The starting design is a 77-residue minibinder that lays two helices against an IrrE N-terminal-like domain-containing protein from Betaproteobacteria. Its hydrophobic side chains meet a helical patch of leucines and alanines, while lysines and arginines on helix 2 face an acidic surface. All structures and binding outcomes here are computed, not measured.

Target sequence: MAGKNRVTLRAHAEQLLPLLRQEGCYNTGRGPDFLNTTHLLENVLQRAGYSFHPDDSGSLQQTVAFAVPEQKLIVIREDIYDALLDDDPFARYTVVHEFSHIFLQHAVTLHRNAILGDHHWWEDSEWQANNLAAEILMPVEVVRRLGGKPLLIQAACGVSSKAAGYRVDNLKREGVLSD

Starting binder, the first parent sequence: SKREEMKEIIRGFIQYTINQIKKTITSIKELTKAIAEGGGYSEKEMAKKKRDLPIKIARYFDQVELLAQLIEELKST

This is the structural model for those sequences.
């Protein structure tokens, strides 16, 4: 079951990545594998009708970002938005995570045959969004091309050392990478 | 060769990391000066600068650690 969910999310990413490249998300001069998450938030999502609001009120506290789908709005804590502009790996992952929620909501709407009551921990919306974000930021093709080395994935993809390490470990566990 | 291609990729990562460190240092210098001088900023603006400074300092140390690791990776490649 978990392997099928990851296969489905990977197929989604394989469909998304060429579209993100067409939208100019990789025209950064920082290498072919660095997703411009600021461009994704400010331009790509805007063309899809989503606005964003950096919140400086302090009311979000520990919440870094969330989507308000009914208003096509993404609220992001101001310090996270500032960090995004500095290419901070956590902020970048946060934006792709919220993008993944938006995409998965559209996918779920199109597939109304979901099995009710059959919920595993890897099928919840947060697990799916995190895993789709990993597939988008650290594609299997890129991980393989970099020899499955977490340090190089961290540098090329602009992710944390922890995220790169988890990605490699998970892909090895799935049999996608050899030991 | 594949080994030489990988070395060139790592050198590119090193150069990018150096450039980001320079930007972070510039930001730290600007924030430090603004906080020390205090004039011309609202209470809200000053609070934001004081919040941002330790964040930039932490980023600087992360970037330096990444650079050191990339240099070691280049040597071992």
């Amino acid at each position: 079951m978990a392997g099928k969910n990851r296969v489905t999310l990977r197929a989604h990413a394989e469909q998304l990545l060429p579209l993100l490249r067409q939208e100019g998300c990789y025209n950064t001069g920082r290498g072919p594998d660095f997703l411009n998450t600021t461009h994704l938030l400010e331009n790509v999502l805007q063309r899809a009708g989503y606005s964003f609001h950096p919140d400086d009120s302090g009311s979000l506290q520990q919440t870094v970002a969330f989507a308000v789908p009914e208003q096509k709005l993404i609220v992001i804590r101001e310090d996270i938005y500032d960090a995004l502009l500095d290419d901070d790996p956590f902020a970048r992952y946060t934006v792709v995570h919220e993008f993944s929620h938006i995409f998965l909501q559209h996918a779920v709407t199109l597939h109304r045959n979901a099995i009710l009551g059959d919920h595993h921990w890897w099928e919840d919306s947060e697990w799916q969004a995190n895993n789709l974000a990993a597939e988008i930021l650290m594609p299997v093709e890129v991980v393989r091309r970099l020899g499955g080395k977490p340090l190089l994935i961290q540098a090329a993809c602009g992710v944390s050392s922890k995220a790169a390490g988890y990605r490699v470990d998970n892909l090895k566990r799935e049999g996608v990478l050899s030991d | 060769s594949k080994r030489e291609e990988m070395k060139e990729i790592i050198r590119g990562f090193i150069q990018y990391t150096i450039n980001q460190i320079k930007k972070t240092i510039t930001s730290i210098k600007e924030l430090t000066k603004a906080i020390a001088e205090g004039g011309g900023y609202s209470e809200k603006e000053m609070a934001k600068k004081k919040r941002d400074l330790p964040i930039k300092i932490a980023r600087y140390f992360d970037q330096v650690e990444l650079l050191a690791q990339l240099i070691e990776e280049l040597k071992s490649t």

## L66→V

Binder L66, on helix 2, grazes target L151 and Q154. Is it true that L66→V leaves binding unaffected?

No, predicted binding drops sharply. The mutant has no reliable placement on the target; perhaps the shorter, β-branched valine loses reach and suits the helix less well.

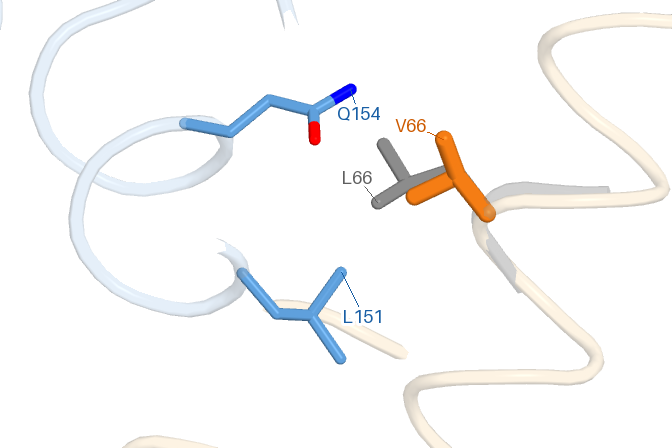
L66→V near target L151 and Q154, with the old side chain gray, the new one orange and target residues blue. The close-ups each come from a single predicted structure, whose polar contacts are dashed; some don't hold up in repeat predictions, and the text doesn't count them.

## K44→E

Binder K44, on helix 2, forms a salt bridge with target loop residue D56. Does K44→E raise, lower or preserve binding?

It greatly lowers predicted binding, leaving no dependable pose. Reversing the charge probably turns attraction into repulsion.

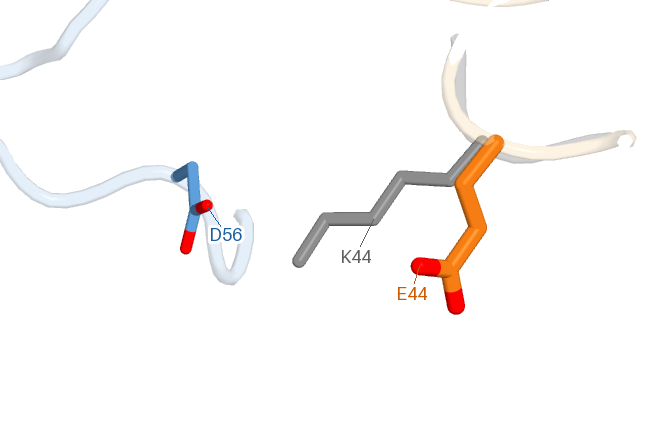
K44→E beside target D56.

## Y16→H

Binder Y16, on helix 1, rests against target R30 and hydrogen-bonds to it and to D87. Is Y16→H likely to hurt the interaction?

No, it is predicted to help, and the mutant becomes the parent sequence. Histidine keeps the R30 packing without those hydrogen bonds. Binder K23 no longer sits near the like-charged R30, and binder L70 reaches target A155, so the gain may come from a resettled interface.

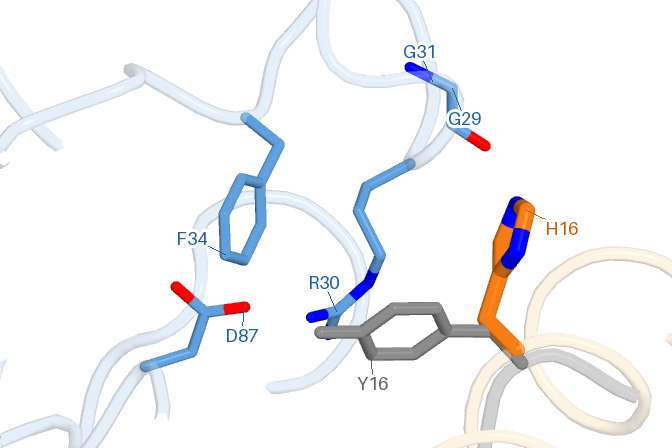
Y16→H among target R30, F34 and D87.

## L70→M

Binder L70, on helix 2, lies against target L151 and A155. Would L70→M leave binding unchanged?

No, computed binding falls steeply, and no convincing complex forms. Flexible methionine may fill this spot less snugly than leucine.

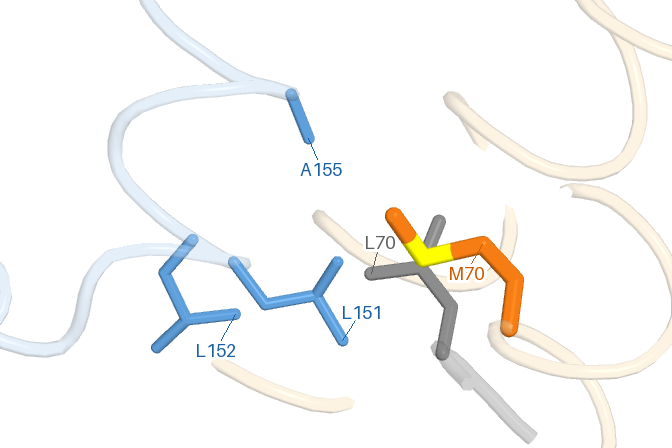
L70→M near target L151, L152 and A155.

## F13→V and Q69→F

Binder F13, on helix 1, covers target L152, A155 and A156, while binder Q69, on helix 2, touches target L151. Do F13→V and Q69→F together strengthen, weaken or preserve binding?

They weaken predicted binding severely, and the mutant cannot be placed with confidence. Losing the ring at 13 could uncover the hydrophobic patch, but either mutation may be responsible.

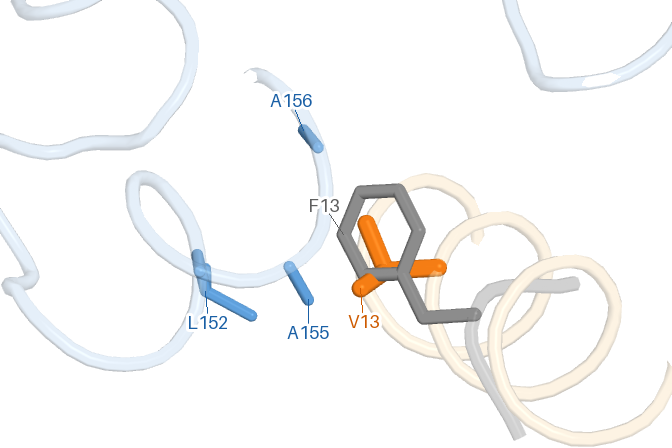
F13→V facing target L152, A155 and A156.

## H16→Q and L70→I

Binder H16 contacts target R30, and binder L70 contacts target L151 and A155. Are H16→Q and L70→I likely to do harm?

Yes, the expected loss is large, with no trustworthy pose. Glutamine gives up a flat ring and isoleucine branches closer to the backbone; either might spoil the fit.

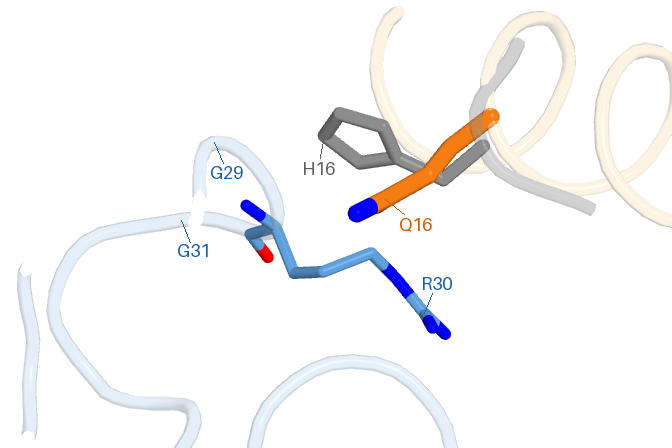
H16→Q by target G29, R30 and G31.

## M6→Y

Binder M6, early in helix 1, leans on target L152. Is binding indifferent to M6→Y?

No, it is predicted to fall far, and the binder's position becomes uncertain. A rigid ring may not fit where methionine can bend.

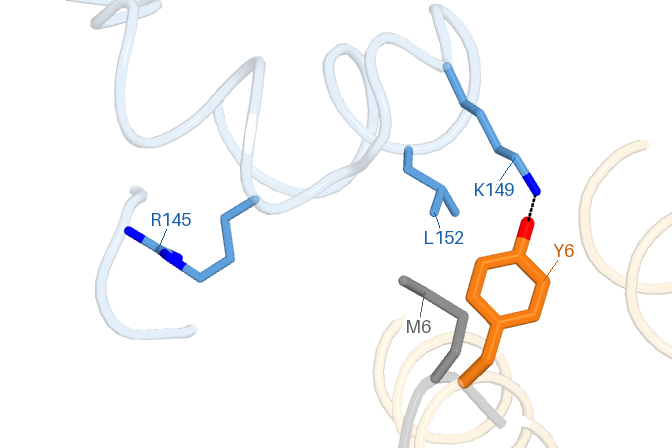
M6→Y near target R145, K149 and L152.

## D52→L

Binder D52, on helix 2, sits close to another negative charge, D82 on a target helix. Does D52→L raise, lower or maintain binding?

It raises predicted binding and is carried forward. Leucine only brushes target D79 and D82, so relief of repulsion is a likelier cause than packing. Binder K48 gains a salt bridge to target E78, while binder R59 trades its bridge to target D86 for hydrogen bonds to the backbone of D86 and D87.

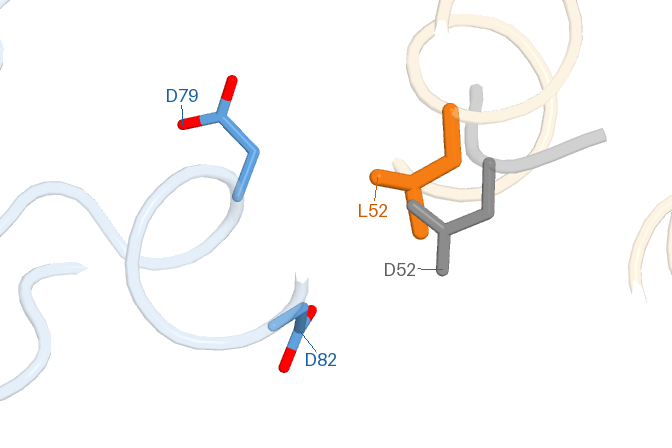
D52→L beside target D79 and D82.

## F13→A and R59→L

Binder F13 sits on target L152, A155 and A156. Binder R59, on helix 2, pairs with target D88 and hydrogen-bonds to the neighboring backbone. Would F13→A with R59→L hurt the interaction?

Yes, modelled binding suffers badly, and no reliable arrangement emerges. The mutant gives up both hydrophobic bulk and a complementary charge, so the blame cannot be divided.

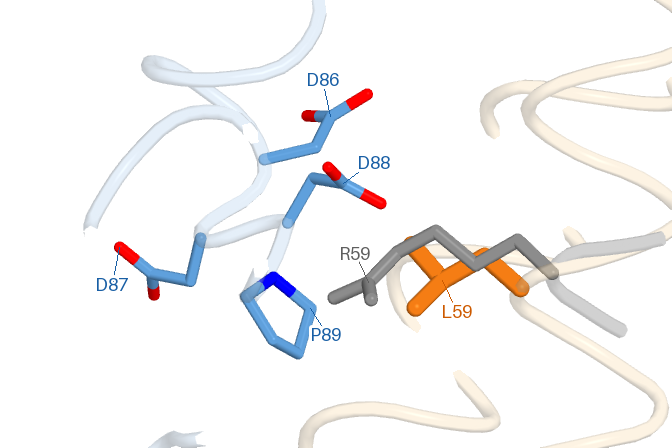
R59→L near target D86, D87 and D88.

## L66→F

Binder L66 now rests against target Q154. Is it true that L66→F makes no difference to binding?

No, predicted binding rises, and the mutation joins the parent sequence. The ring spans target L151, Q154 and A155, probably covering surface that leucine and valine cannot. Elsewhere, binder R51 and R59 gain salt bridges to target D82 and D86 respectively, though some other helix 2 contacts lapse.

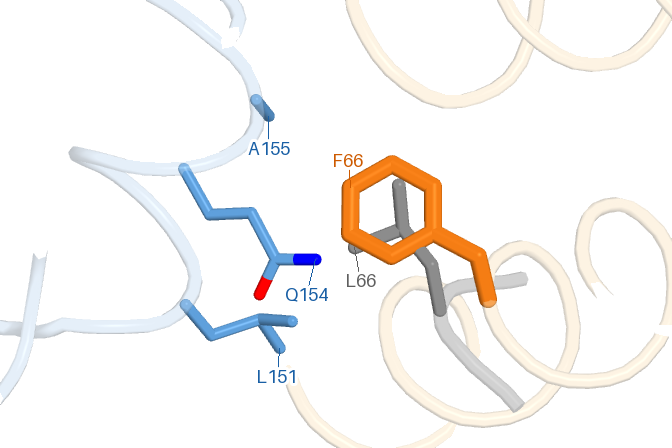
L66→F against target L151, Q154 and A155.

## F13→W

Binder F13 nestles against target L152, A155 and A156. Does F13→W improve, reduce or preserve binding?

It reduces computed binding greatly. Tryptophan touches the same residues, but binder I10 loses target L152 and binder R51 loses its bridge to target D82. The larger ring may nudge the binder out of position.

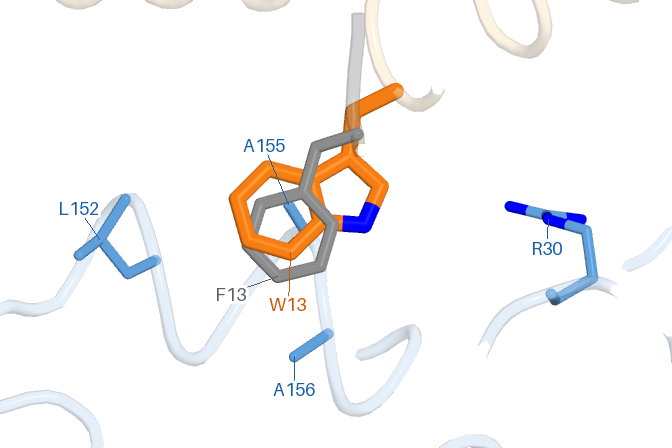
F13→W among target R30, L152, A155 and A156.

## Q69→I

Binder Q69 lies alongside target L151. Is Q69→I likely to weaken the interaction?

Yes, predicted binding is weaker. Isoleucine still touches L151, and binder H16 gains a hydrogen bond to the backbone of target R30, so the contacts do not explain the loss.

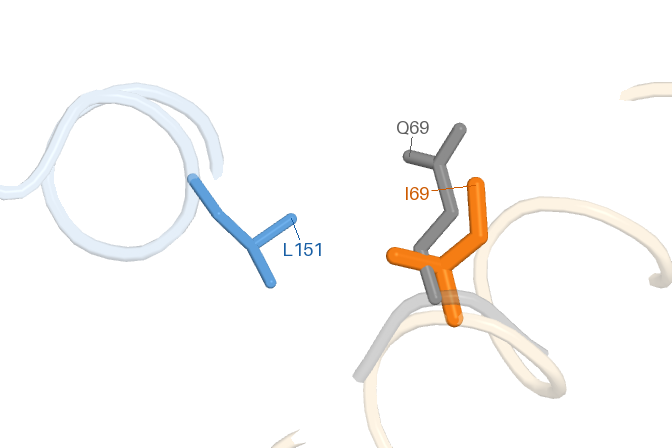
Q69→I beside target L151.

## H16→I and Q20→V

Binder H16 and Q20, a turn apart on helix 1, both touch target loop residue R30. Would H16→I and Q20→V leave binding as it is?

No, binding is expected to rise, and both enter the parent sequence. Each keeps the R30 contact, and binder F13, K56 and R59 add packing against target L146, D86 and D88 respectively. Nonpolar side chains may suit the arginine's hydrocarbon stem, though neither mutation can be credited alone.

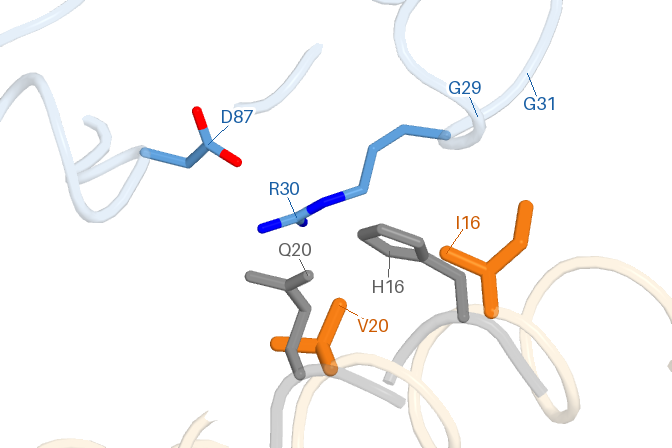
H16→I and Q20→V near target R30 and D87.

## F13→G

Binder F13 now contacts target L146, L152, A155 and A156. Does F13→G raise, lower or preserve binding?

It lowers predicted binding drastically. Glycine barely reaches A155, and contacts rearrange along both binder helices. Removing the side chain probably leaves a cavity and loosens helix 1.

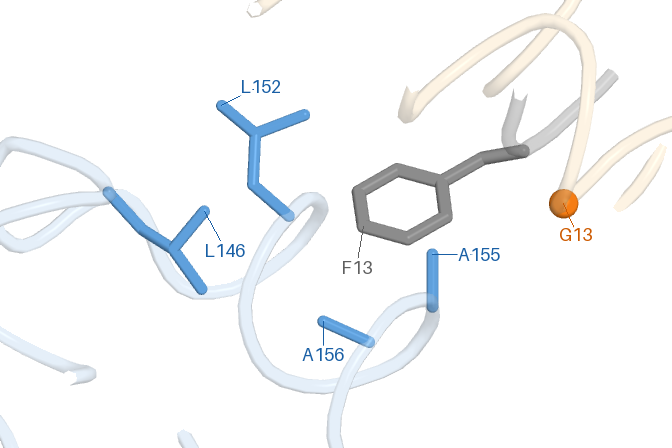
F13→G facing target L146, L152, A155 and A156.

## I16→V and Q69→D

Binder I16 meets target R30, and binder Q69 meets target L151. Should I16→V with Q69→D hurt?

No, predicted binding stays about the same, and the parent sequence is retained. Both contacts persist, suggesting that these shorter side chains suffice, at least together.

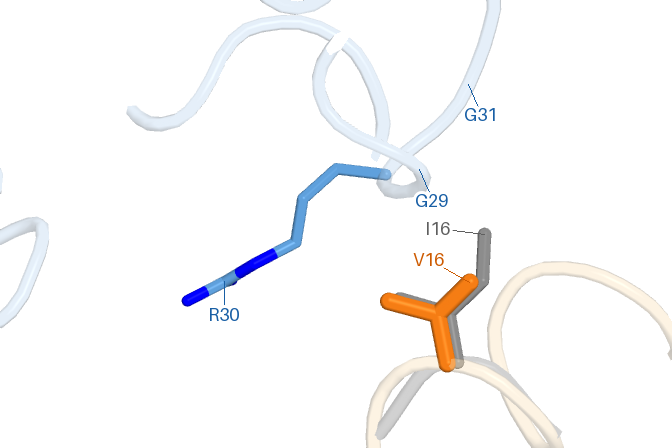
I16→V by target G29, R30 and G31.

## F66→K and E73→F

Binder F66 covers target L151, Q154 and A155. Binder E73, late in helix 2, forms a salt bridge with target K149 and touches L151. Is binding unaffected by F66→K and E73→F?

No, modelled binding drops heavily. Lysine only skims Q154, while the new phenylalanine contacts target K149 and L152 without a salt bridge. Lost hydrophobic cover and lost charge pairing may both contribute.

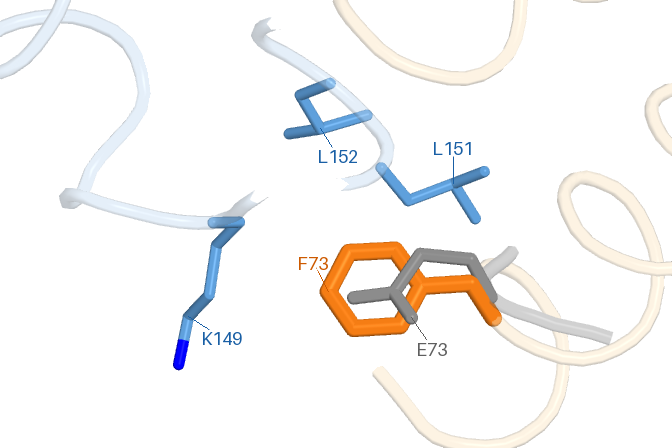
E73→F near target K149, L151 and L152.

## Q69→K

Binder Q69 still flanks target L151. Does Q69→K increase, decrease or preserve binding?

It essentially preserves predicted binding and is not carried forward. Lysine keeps the contact, perhaps through its stem while its charge faces water.

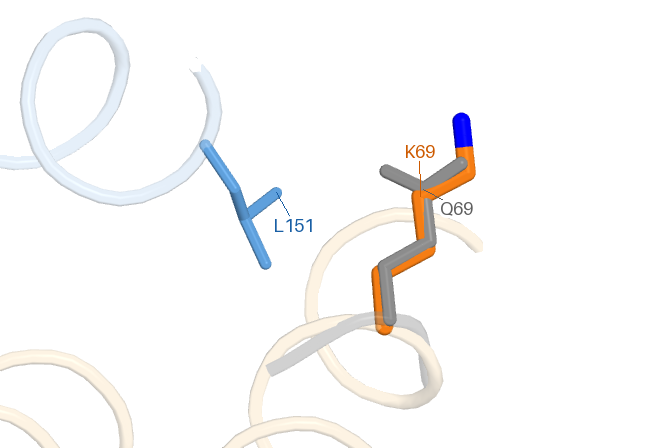
Q69→K beside target L151.

## What the target wants

The best design carries Y16→I, Q20→V, D52→L and L66→F, and is predicted to bind far better than the start, with a confidently modelled interface.

Its sequence: SKREEMKEIIRGFIQITINVIKKTITSIKELTKAIAEGGGYSEKEMAKKKRLLPIKIARYFDQVEFLAQLIEELKST

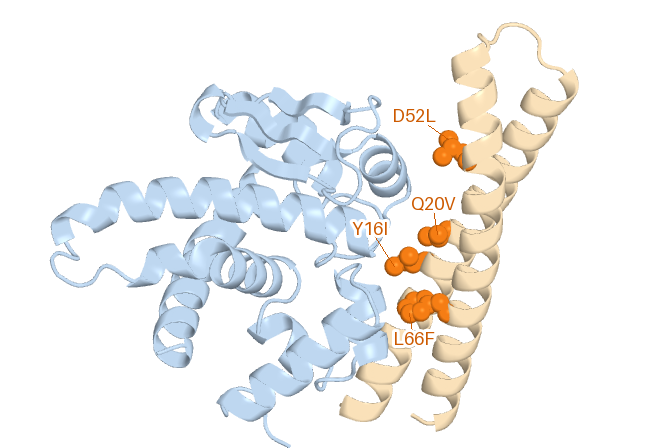
The whole final complex, with the target pale blue, the binder pale orange and side chains that differ from the start as orange spheres.

The predictions favor closely fitted hydrophobic cover over target L146, L151, L152, A155 and A156. That means phenylalanine at binder positions 13 and 66, supported by M6, I10 and L70. Against target R30, they favor compact nonpolar side chains at binder 16 and 20, taken as a pair. Binder K44, K48, R51, K56 and R59 supply positive charge to the acidic surface, with neutral leucine preferred to aspartate at 52, while binder E73 pairs with target K149. Binder position 69 accepts polar or charged residues more readily than isoleucine.

In the binder, the predictions argue against negative charge at 44 or 52, shrinking or enlarging F13, valine at 66, tyrosine at 6 and methionine at 70.